Antibody design against ribosomal protein uL23

The target was large ribosomal subunit protein uL23 from an unclassified member of the Parcubacteria group.

Target sequence: MPQGKNPGLYKIVEKPIVTEKAVSLSGGNKYVFRVSPKTNKVEVRKAIEKLYDVKVKDIRVINVIAKKRQVGRFEGWRSGFKKAIITLEKGFSIEISHS

Starting antibody Fv, numbered sequentially along each chain: VH: QVQLVQSGAEVKKPGASVKVSCKASGYTFTDYAMSWVRQAPGQGLEWMGVIDTDGDTDYAQKLQGRVTMTTDTSTSTAYMELRSLRSDDTAVYYCARLQGDTMKVWGQGTTVTVSS VL: DIQMTQSPSSLSASVGDRVTITCRASEDVYLLLSWYQQKPGKAPKLLIYAVIALHTGVPSRFSGSGSGTDFTLTISSLQPEDFATYYCQQYYDNYTFGQGTKLEIK

Folding the sequences together gives this model.
């Protein structure tokens, strides 16, 4: 049953990042995802392994800090987010095409 | 090699029942859920339901009350029974093995024709 | 049930064309979106899962994108063997298919 067994797990990984730079990392078996700001490595590992049916070797989480932005005479905040760089165990890959 | 082999074509009258079998080989049957999908002539794919590894089932709302999905682990076979058949149940019926909640392996399909 | 709506319902294209098919979910399905190819008289075949991942043996001219409710399948250079009907499927809350997109090769 998709949602019924682990309903919150799928909300952890928000978006795959498939920019030219991110795709170039797949040659080193590394993949980049935008993840929930409130997550941790343990939850990201579970989510990725479930989502892509792979085994994760290593996870590096990068906090992209919220930045101030100026709109006219007012300062505001551009929201921050988390990136996860996922390295897969040998024998596992995610085949991605950016054509 | 993972294979799903389905029972042969069936011709039924309205009001009857049909039971389609799906025999699995090449994997540990109890490790994966089985889903059933049908396709009426000239139409798209319609999900019917799923039976999980623990025997728990979930059915499409449209079919609730008319469909039963079971397994026999001793023969590695999944079954789909559709009762109170109507002419609009005429379709090809597929079993599909779920892995990571995607349907990676499909049976060859079973044609069920419901006609008076 | 989550409803999946594909666009267009059908299209004709020439070998070598870039083809784009879209899929919209009635509610957020996150990354739990797959694409299937079906040729006449055959069972469907999985093409793409989790929005972007190519299933084993799928040519690299196929790609997927999107998240949430809006998703796209792209064929970068259409081949004669790509004549088929394509289905998106969400698998966040049970499994529902889009109505299909029939691709005809000129």
């Amino acid at each position: 049953m998709p949602q019924g067994k682990n309903p919150g797990l799928y909300k952890i990984v928000e978006k795959p990042i498939v920019t030219e730079k991110a795709v170039s990392l797949s040659g080193g078996n590394k993949y980049v995802f935008r993840v929930s700001p409130k997550t941790n490595k343990v939850e990201v590992r579970k989510a990725i392994e479930k989502l892509y049916d792979v085994k994760v070797k290593d996870i590096r989480v990068i906090n992209v800090i919220a930045k101030k932005r100026q709109v006219g005479r007012f300062e505001g905040w551009r929201s921050g987010f988390k990136k996860a760089i996922i390295t897969l165990e040998k024998g596992f890959s995610i085949e991605i095409s950016h054509s | 090699q993972v294979q799903l082999v389905q029972s042969g074509a069936e011709v039924k009258k309205p009001g009857a029942s049909v039971k389609v079998s799906c025999k699995a080989s090449g994997y540990t049957f109890t490790d994966y859920a089985m889903s059933w999908v049908r396709q009426a002539p000239g139409q798209g794919l319609e999900w019917m339901g799923v039976i999980d590894t623990d025997g728990d089932t979930d059915y499409a709302q449209k079919l609730q009350g008319r469909v039963t999905m079971t397994t026999d682990t001793s023969t590695s076979t999944a079954y789909m029974e559709l009762r109170s058949l109507r002419s609009d149940d005429t379709a090809v019926y597929y079993c599909a093995r779920l892995q990571g909640d995607t349907m990676k392996v499909w049976g060859q399909g079973t044609t069920v024709t419901v006609s008076s | 049930d989550i409803q999946m709506t594909q666009s267009p319902s059908s299209l004709s294209a020439s070998v070598g064309d870039r083809v784009t098919i879209t899929c919209r979910a009635s509610e957020d399905v996150y990354l739990l979106l797959s694409w299937y190819q079906q040729k006449p008289g055959k069972a469907p075949k999985l093409l793409i899962y989790a929005v972007i991942a190519l299933h084993t043996g799928v040519p690299s001219r196929f790609s997927g994108s999107g998240s949430g409710t809006d998703f796209t399948l792209t064929i970068s250079s259409l081949q004669p063997e790509d004549f088929a009907t394509y289905y998106c499927q969400q698998y966040y809350d049970n499994y529902t298919f889009g109505q299909g997109t029939k691709l005809e090769i000129k």

All structures and binding outcomes here were computed, not measured.

Mutant 1 combined VH D54→S with VL A53→V. VH D54, in CDR-H2, had no steady contact with the target, while VL A53, in CDR-L2, rested against the target's Y52. Predicted binding was reduced, and the starting design remained the template, the best design so far. The valine reached target I94 and E95 as well, but VL A50 lost its backbone hydrogen bond to Y52 and VL L31 lost contact with P16. The branched side chain may have nudged the loop out of place, though the serine's effect cannot be separated out.

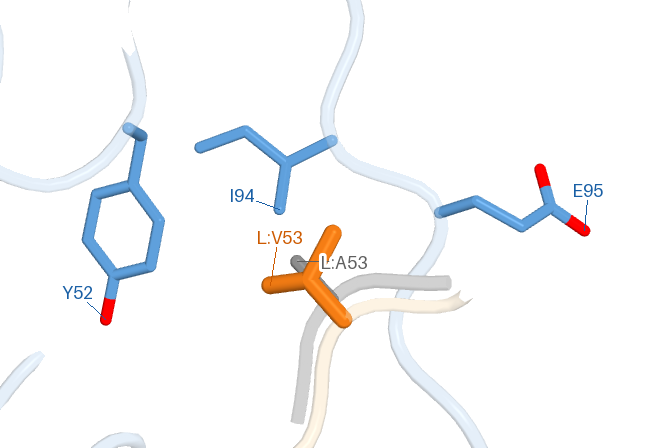
VL A53→V beside target Y52, I94 and E95, with the old side chain gray, the new one orange and target residues blue. Only one of the repeated predictions is pictured each time, with dashes for its possible hydrogen bonds; a bond that most other predictions lack is treated as absent in the text.

Mutant 2 carried VL Y49→N and VL Y92→V. The framework residue VL Y49 lay against target Y52, and VL Y92, in CDR-L3, grazed Q3 and K11. Computed binding went down, so neither change was kept. The valine met target Y10, but the asparagine only brushed L51 and Y52. Giving up the contact between two aromatic rings was a plausible cost, as was shrinking VL 92.

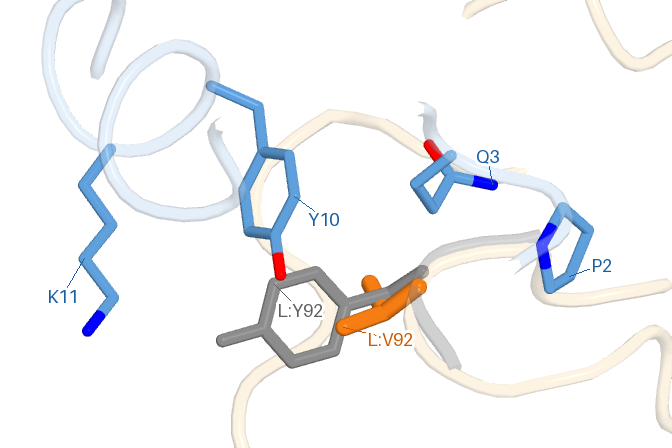
VL Y92→V with target P2, Q3, Y10 and K11.

Mutant 3 made three changes: VL L31→F, VL A53→E and VL D93→Y. VL L31, in CDR-L1, nestled among target V13, E14, K15, P16 and L51. VL A53 touched Y52, and VL D93 lightly met Q3. The combination was predicted to be very harmful and was dropped. No reliable pose emerged, leaving no new contacts to inspect. A phenyl ring might have overfilled the leucine's site, or a charge might have suited the surface of Y52 poorly.

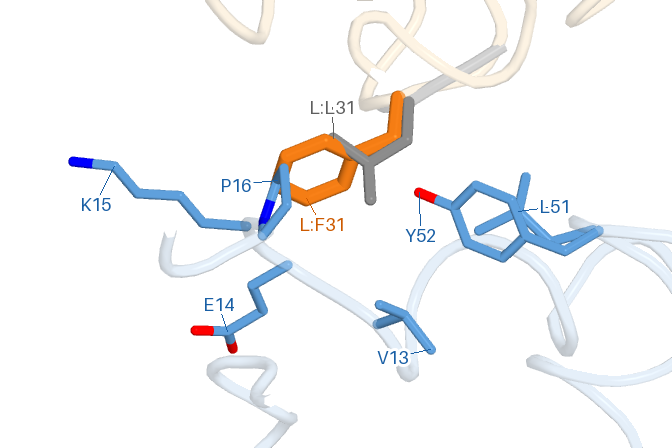
VL L31→F, overlaid on the template's pose, with target V13, E14, K15, P16, L51 and Y52.

Mutant 4 brought together VH D58→I, VL I52→K and VL Y95→E. VH D58 had no lasting contact and VL Y95 skimmed target P2, while VL I52 sat against P16, V18, Y52 and I96. Predicted binding fell sharply, and the template stood. The complex could not be modelled with confidence. Lysine was the natural suspect, because burying a charge among nonpolar side chains is costly, but it was never tried alone.

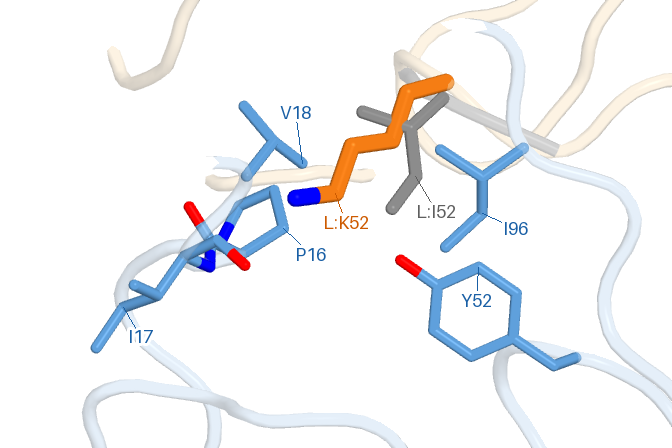
VL I52→K, overlaid on the template's pose, with target P16, I17, V18, Y52 and I96.

Mutant 5 had a single change, VH G100→N, at a CDR-H3 position that made no steady contact. Predicted binding was improved, and this became the template. The asparagine hydrogen-bonded to the backbone of target K50 and L51 and leaned on D53. Those first two residues lie near the end of a helix, where carbonyl groups often lack partners, so an amide donor probably suited the spot.

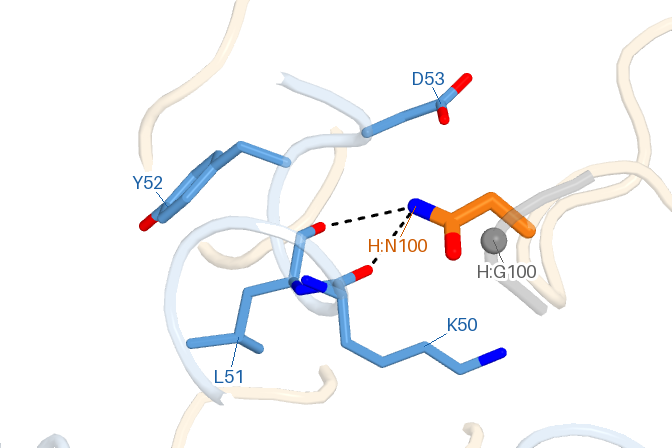
VH G100→N with target K50, L51, Y52 and D53.

Mutant 6 tested VL Y30→D in CDR-L1, where the tyrosine lay against target K11. It was predicted to bind more weakly and was set aside. The aspartate touched Y10 and hydrogen-bonded to the backbone of K11, and salt bridges appeared from VL D28 to K11 and from VH K104 to D53. However, the pose shifted, taking VL L31 off E14 and P16 and VL L32 off Y10. The new polar contacts apparently did not repay the lost packing.

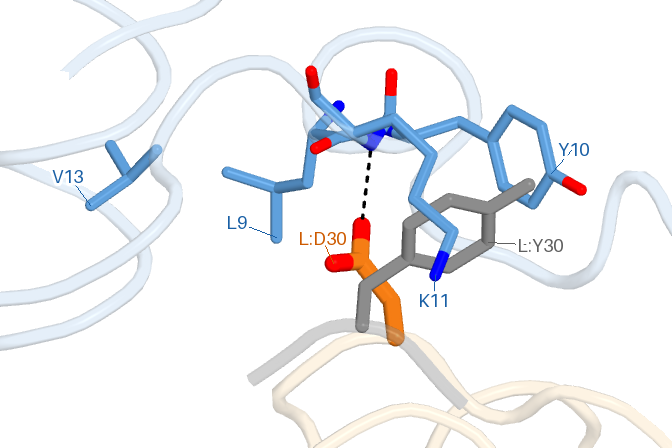
VL Y30→D with target L9, Y10, K11 and V13.

Mutant 7 paired VH D52→N with VL L54→Y. VH D52 barely reached target M1, while VL L54 rested on E95 and shared a backbone hydrogen bond with it. Computed binding went down, and the template was retained. The asparagine settled on M1, and the tyrosine kept the backbone bond while extending to I96 and S97. Hydrogen bonds along the target's tail were rearranged: VL I52 gained bonds to S97, but VL S60, F62 and S63 lost theirs to S97 or S99. That trade may have been unfavorable, though the contacts gave no clear explanation.

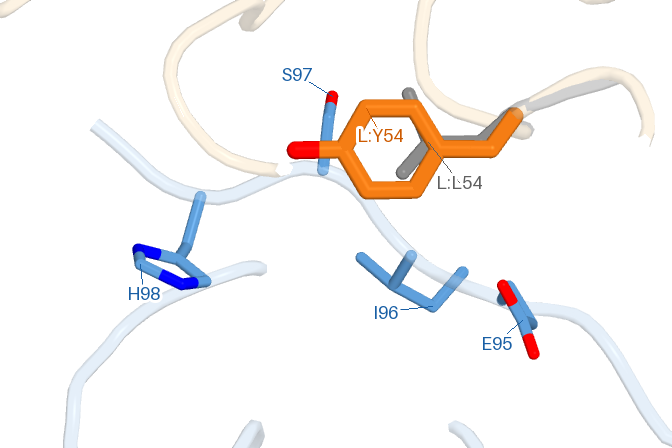
VL L54→Y with target E95, I96, S97 and H98.

Mutant 8 introduced VL L31→Q and VL A53→L. The leucine being replaced contacted target V13 through P16 and L51, and the alanine touched Y52. Predicted binding was greatly reduced, and both changes were discarded. There was no dependable pose. As in mutant 3, these two positions changed together, so the cause could have been loss of the leucine's fit, extra bulk at VL 53, or both.

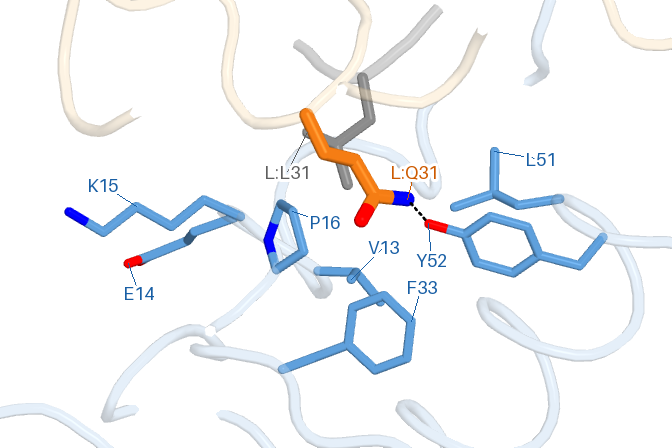
VL L31→Q with target V13, E14, K15, P16, F33, L51 and Y52.

Mutant 9 made VH N100→W and VH D101→W. VH N100 bonded to the backbone of target K50 and L51 and touched D53, while VH D101 just brushed Y10. This mutant was predicted to bind far more weakly and went no further. The model found no convincing arrangement for the complex. Two adjacent indole rings may have crowded the loop, besides removing the asparagine's amide.

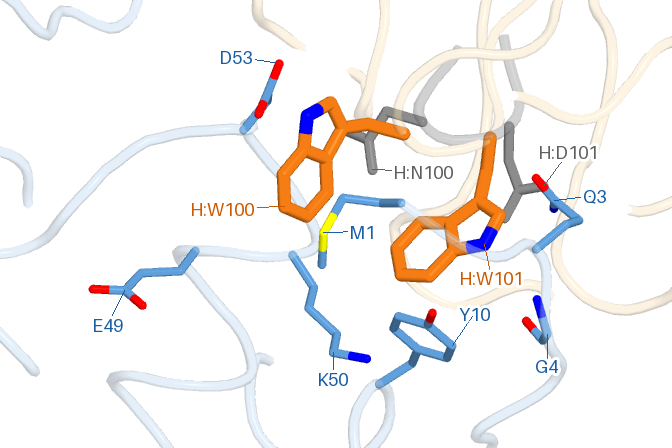
VH N100→W and VH D101→W with target M1, Q3, G4, Y10, E49, K50 and D53.

Mutant 10 combined VH N100→T with VL Y92→F. The asparagine held its bonds to target K50 and L51, and in this template the tyrosine lay on P7. Predicted binding was reduced, so the template stayed. The phenylalanine packed against Y10 and K11, and its backbone bonded to Q3. The threonine still touched D53 but made neither bond to the helix backbone, probably because it was too short.

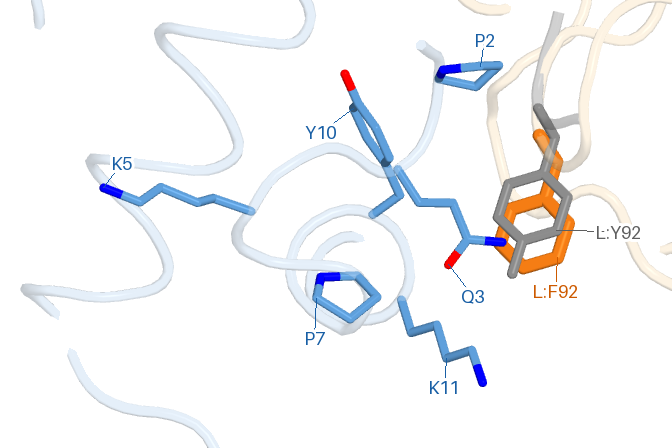
VL Y92→F with target P2, Q3, K5, P7, Y10 and K11.

Mutant 11 changed two CDR-L2 residues, VL A50→I and VL I52→S. The alanine sat against target Y52 and bonded to it through its own backbone, and the isoleucine contacted P16, Y52 and I96. Computed binding dropped steeply, and the pair was rejected. No trustworthy pose was obtained. Isoleucine may have been too large for such a close approach, while serine, like the earlier lysine, would have taken nonpolar packing away from VL 52.

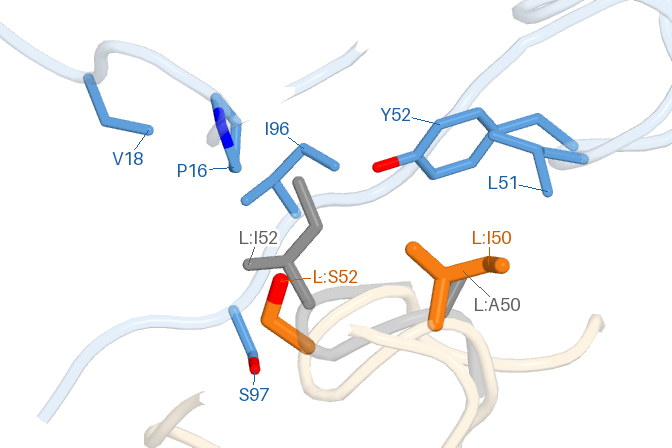
VL I52→S and VL A50→I with target P16, V18, L51, Y52, I96 and S97.

Mutant 12 tried VL Y95→F alone, at a CDR-L3 position now resting on target P2. Predicted binding was essentially unchanged, and the template kept its tyrosine. The phenylalanine lay on P2 too, suggesting that the hydroxyl added little.

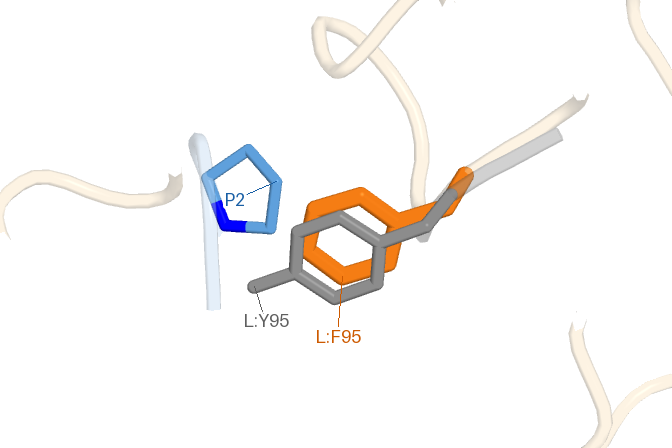
VL Y95→F with target P2.

Mutant 13 joined VH T102→K to VL Y92→F. The CDR-H3 threonine had no steady contact, and the tyrosine touched target P7. Computed binding went up, and both changes entered the template. The lysine formed a salt bridge with D53 and bonded to the backbone of K50 and L51, taking over the K50 bond from VH N100. The phenylalanine again met Y10 and K11, and VH D101 gained a hydrogen bond to Y10. A positive charge should suit a helix end beside an aspartate, although neither change was tested alone.

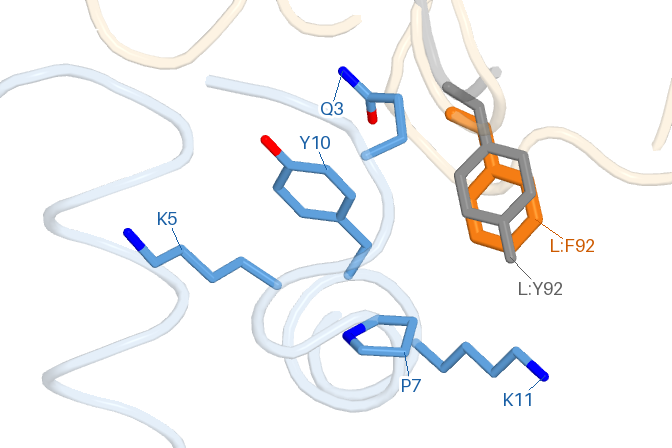
VL Y92→F with target Q3, K5, P7, Y10 and K11.

Mutant 14 carried VL L32→Y, VL Y91→W and VL N94→S. VL L32 packed against target Y10, VL Y91 grazed it, and VL N94 had no regular partner. The set was predicted to be helpful and became the template. The new tyrosine spanned Y10 and L51, the tryptophan also reached L51, and the serine brushed P2. VH D101 gained a salt bridge with K50. The larger rings probably covered the helices' nonpolar surface better, but the credit belonged to the three changes together.

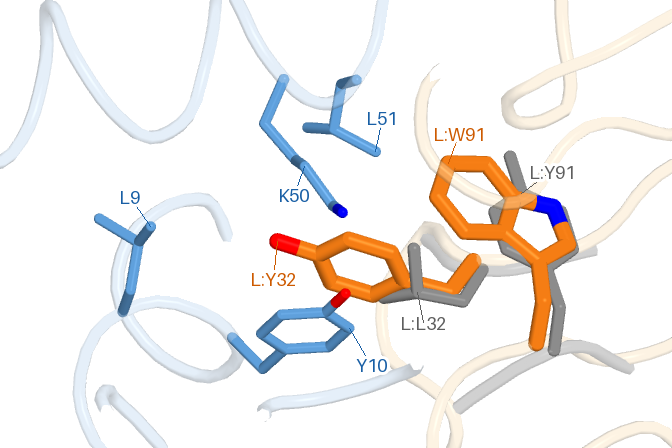
VL L32→Y and VL Y91→W with target L9, Y10, K50 and L51.

Mutant 15 made the single change VL F92→L. The phenylalanine lay against target Y10 and K11, with a backbone bond to Q3. Predicted binding was reduced, and phenylalanine stayed. Leucine kept only the Y10 contact, and VH D101 lost its hydrogen bonds to M1 and Y10. The ring's reach seemed to matter, consistent with the valine in mutant 2.

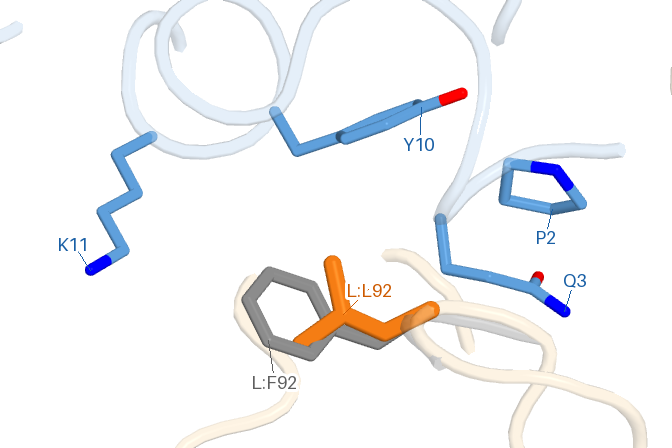
VL F92→L with target P2, Q3, Y10 and K11.

The best design was mutant 14, which had a confidently modelled interface and was predicted to bind far more tightly than the start. It carried VH G100→N and T102→K, plus VL L32→Y, Y91→W, Y92→F and N94→S.

Final sequences: VH: QVQLVQSGAEVKKPGASVKVSCKASGYTFTDYAMSWVRQAPGQGLEWMGVIDTDGDTDYAQKLQGRVTMTTDTSTSTAYMELRSLRSDDTAVYYCARLQNDKMKVWGQGTTVTVSS VL: DIQMTQSPSSLSASVGDRVTITCRASEDVYLYLSWYQQKPGKAPKLLIYAVIALHTGVPSRFSGSGSGTDFTLTISSLQPEDFATYYCQQWFDSYTFGQGTKLEIK

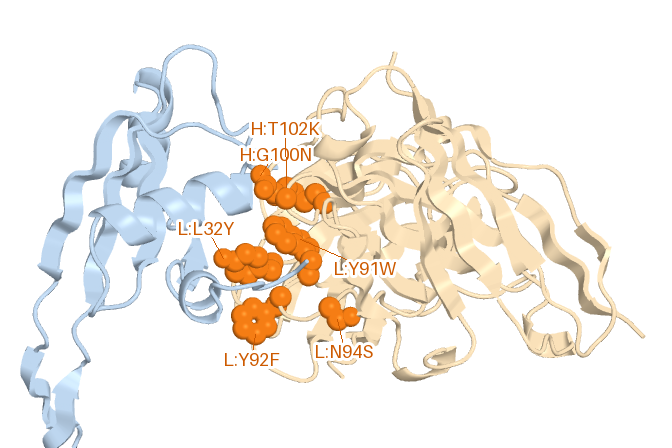
The whole final complex, with the target pale blue, the antibody pale orange and side chains that differ from the start as orange spheres.

For this target, the predictions favored hydrogen-bond donors and positive charge around K50, L51 and D53, supplied by asparagine at VH 100 and lysine at VH 102, with VH D101 bridging to K50. They also favored aromatic rings at VL 30, 32, 91 and 92 over target Y10, K11 and L51. Tyrosine and phenylalanine served about equally at VL 95.

Around target P16 and Y52, the predictions favored keeping leucine at VL 31, tyrosine at VL 49, isoleucine at VL 52 and small alanines at VL 50 and 53, although that evidence came entirely from combined changes. They argued against polar residues at these nonpolar contacts, bulk in place of the alanines, paired tryptophans in CDR-H3, and new contacts gained at the expense of existing packing.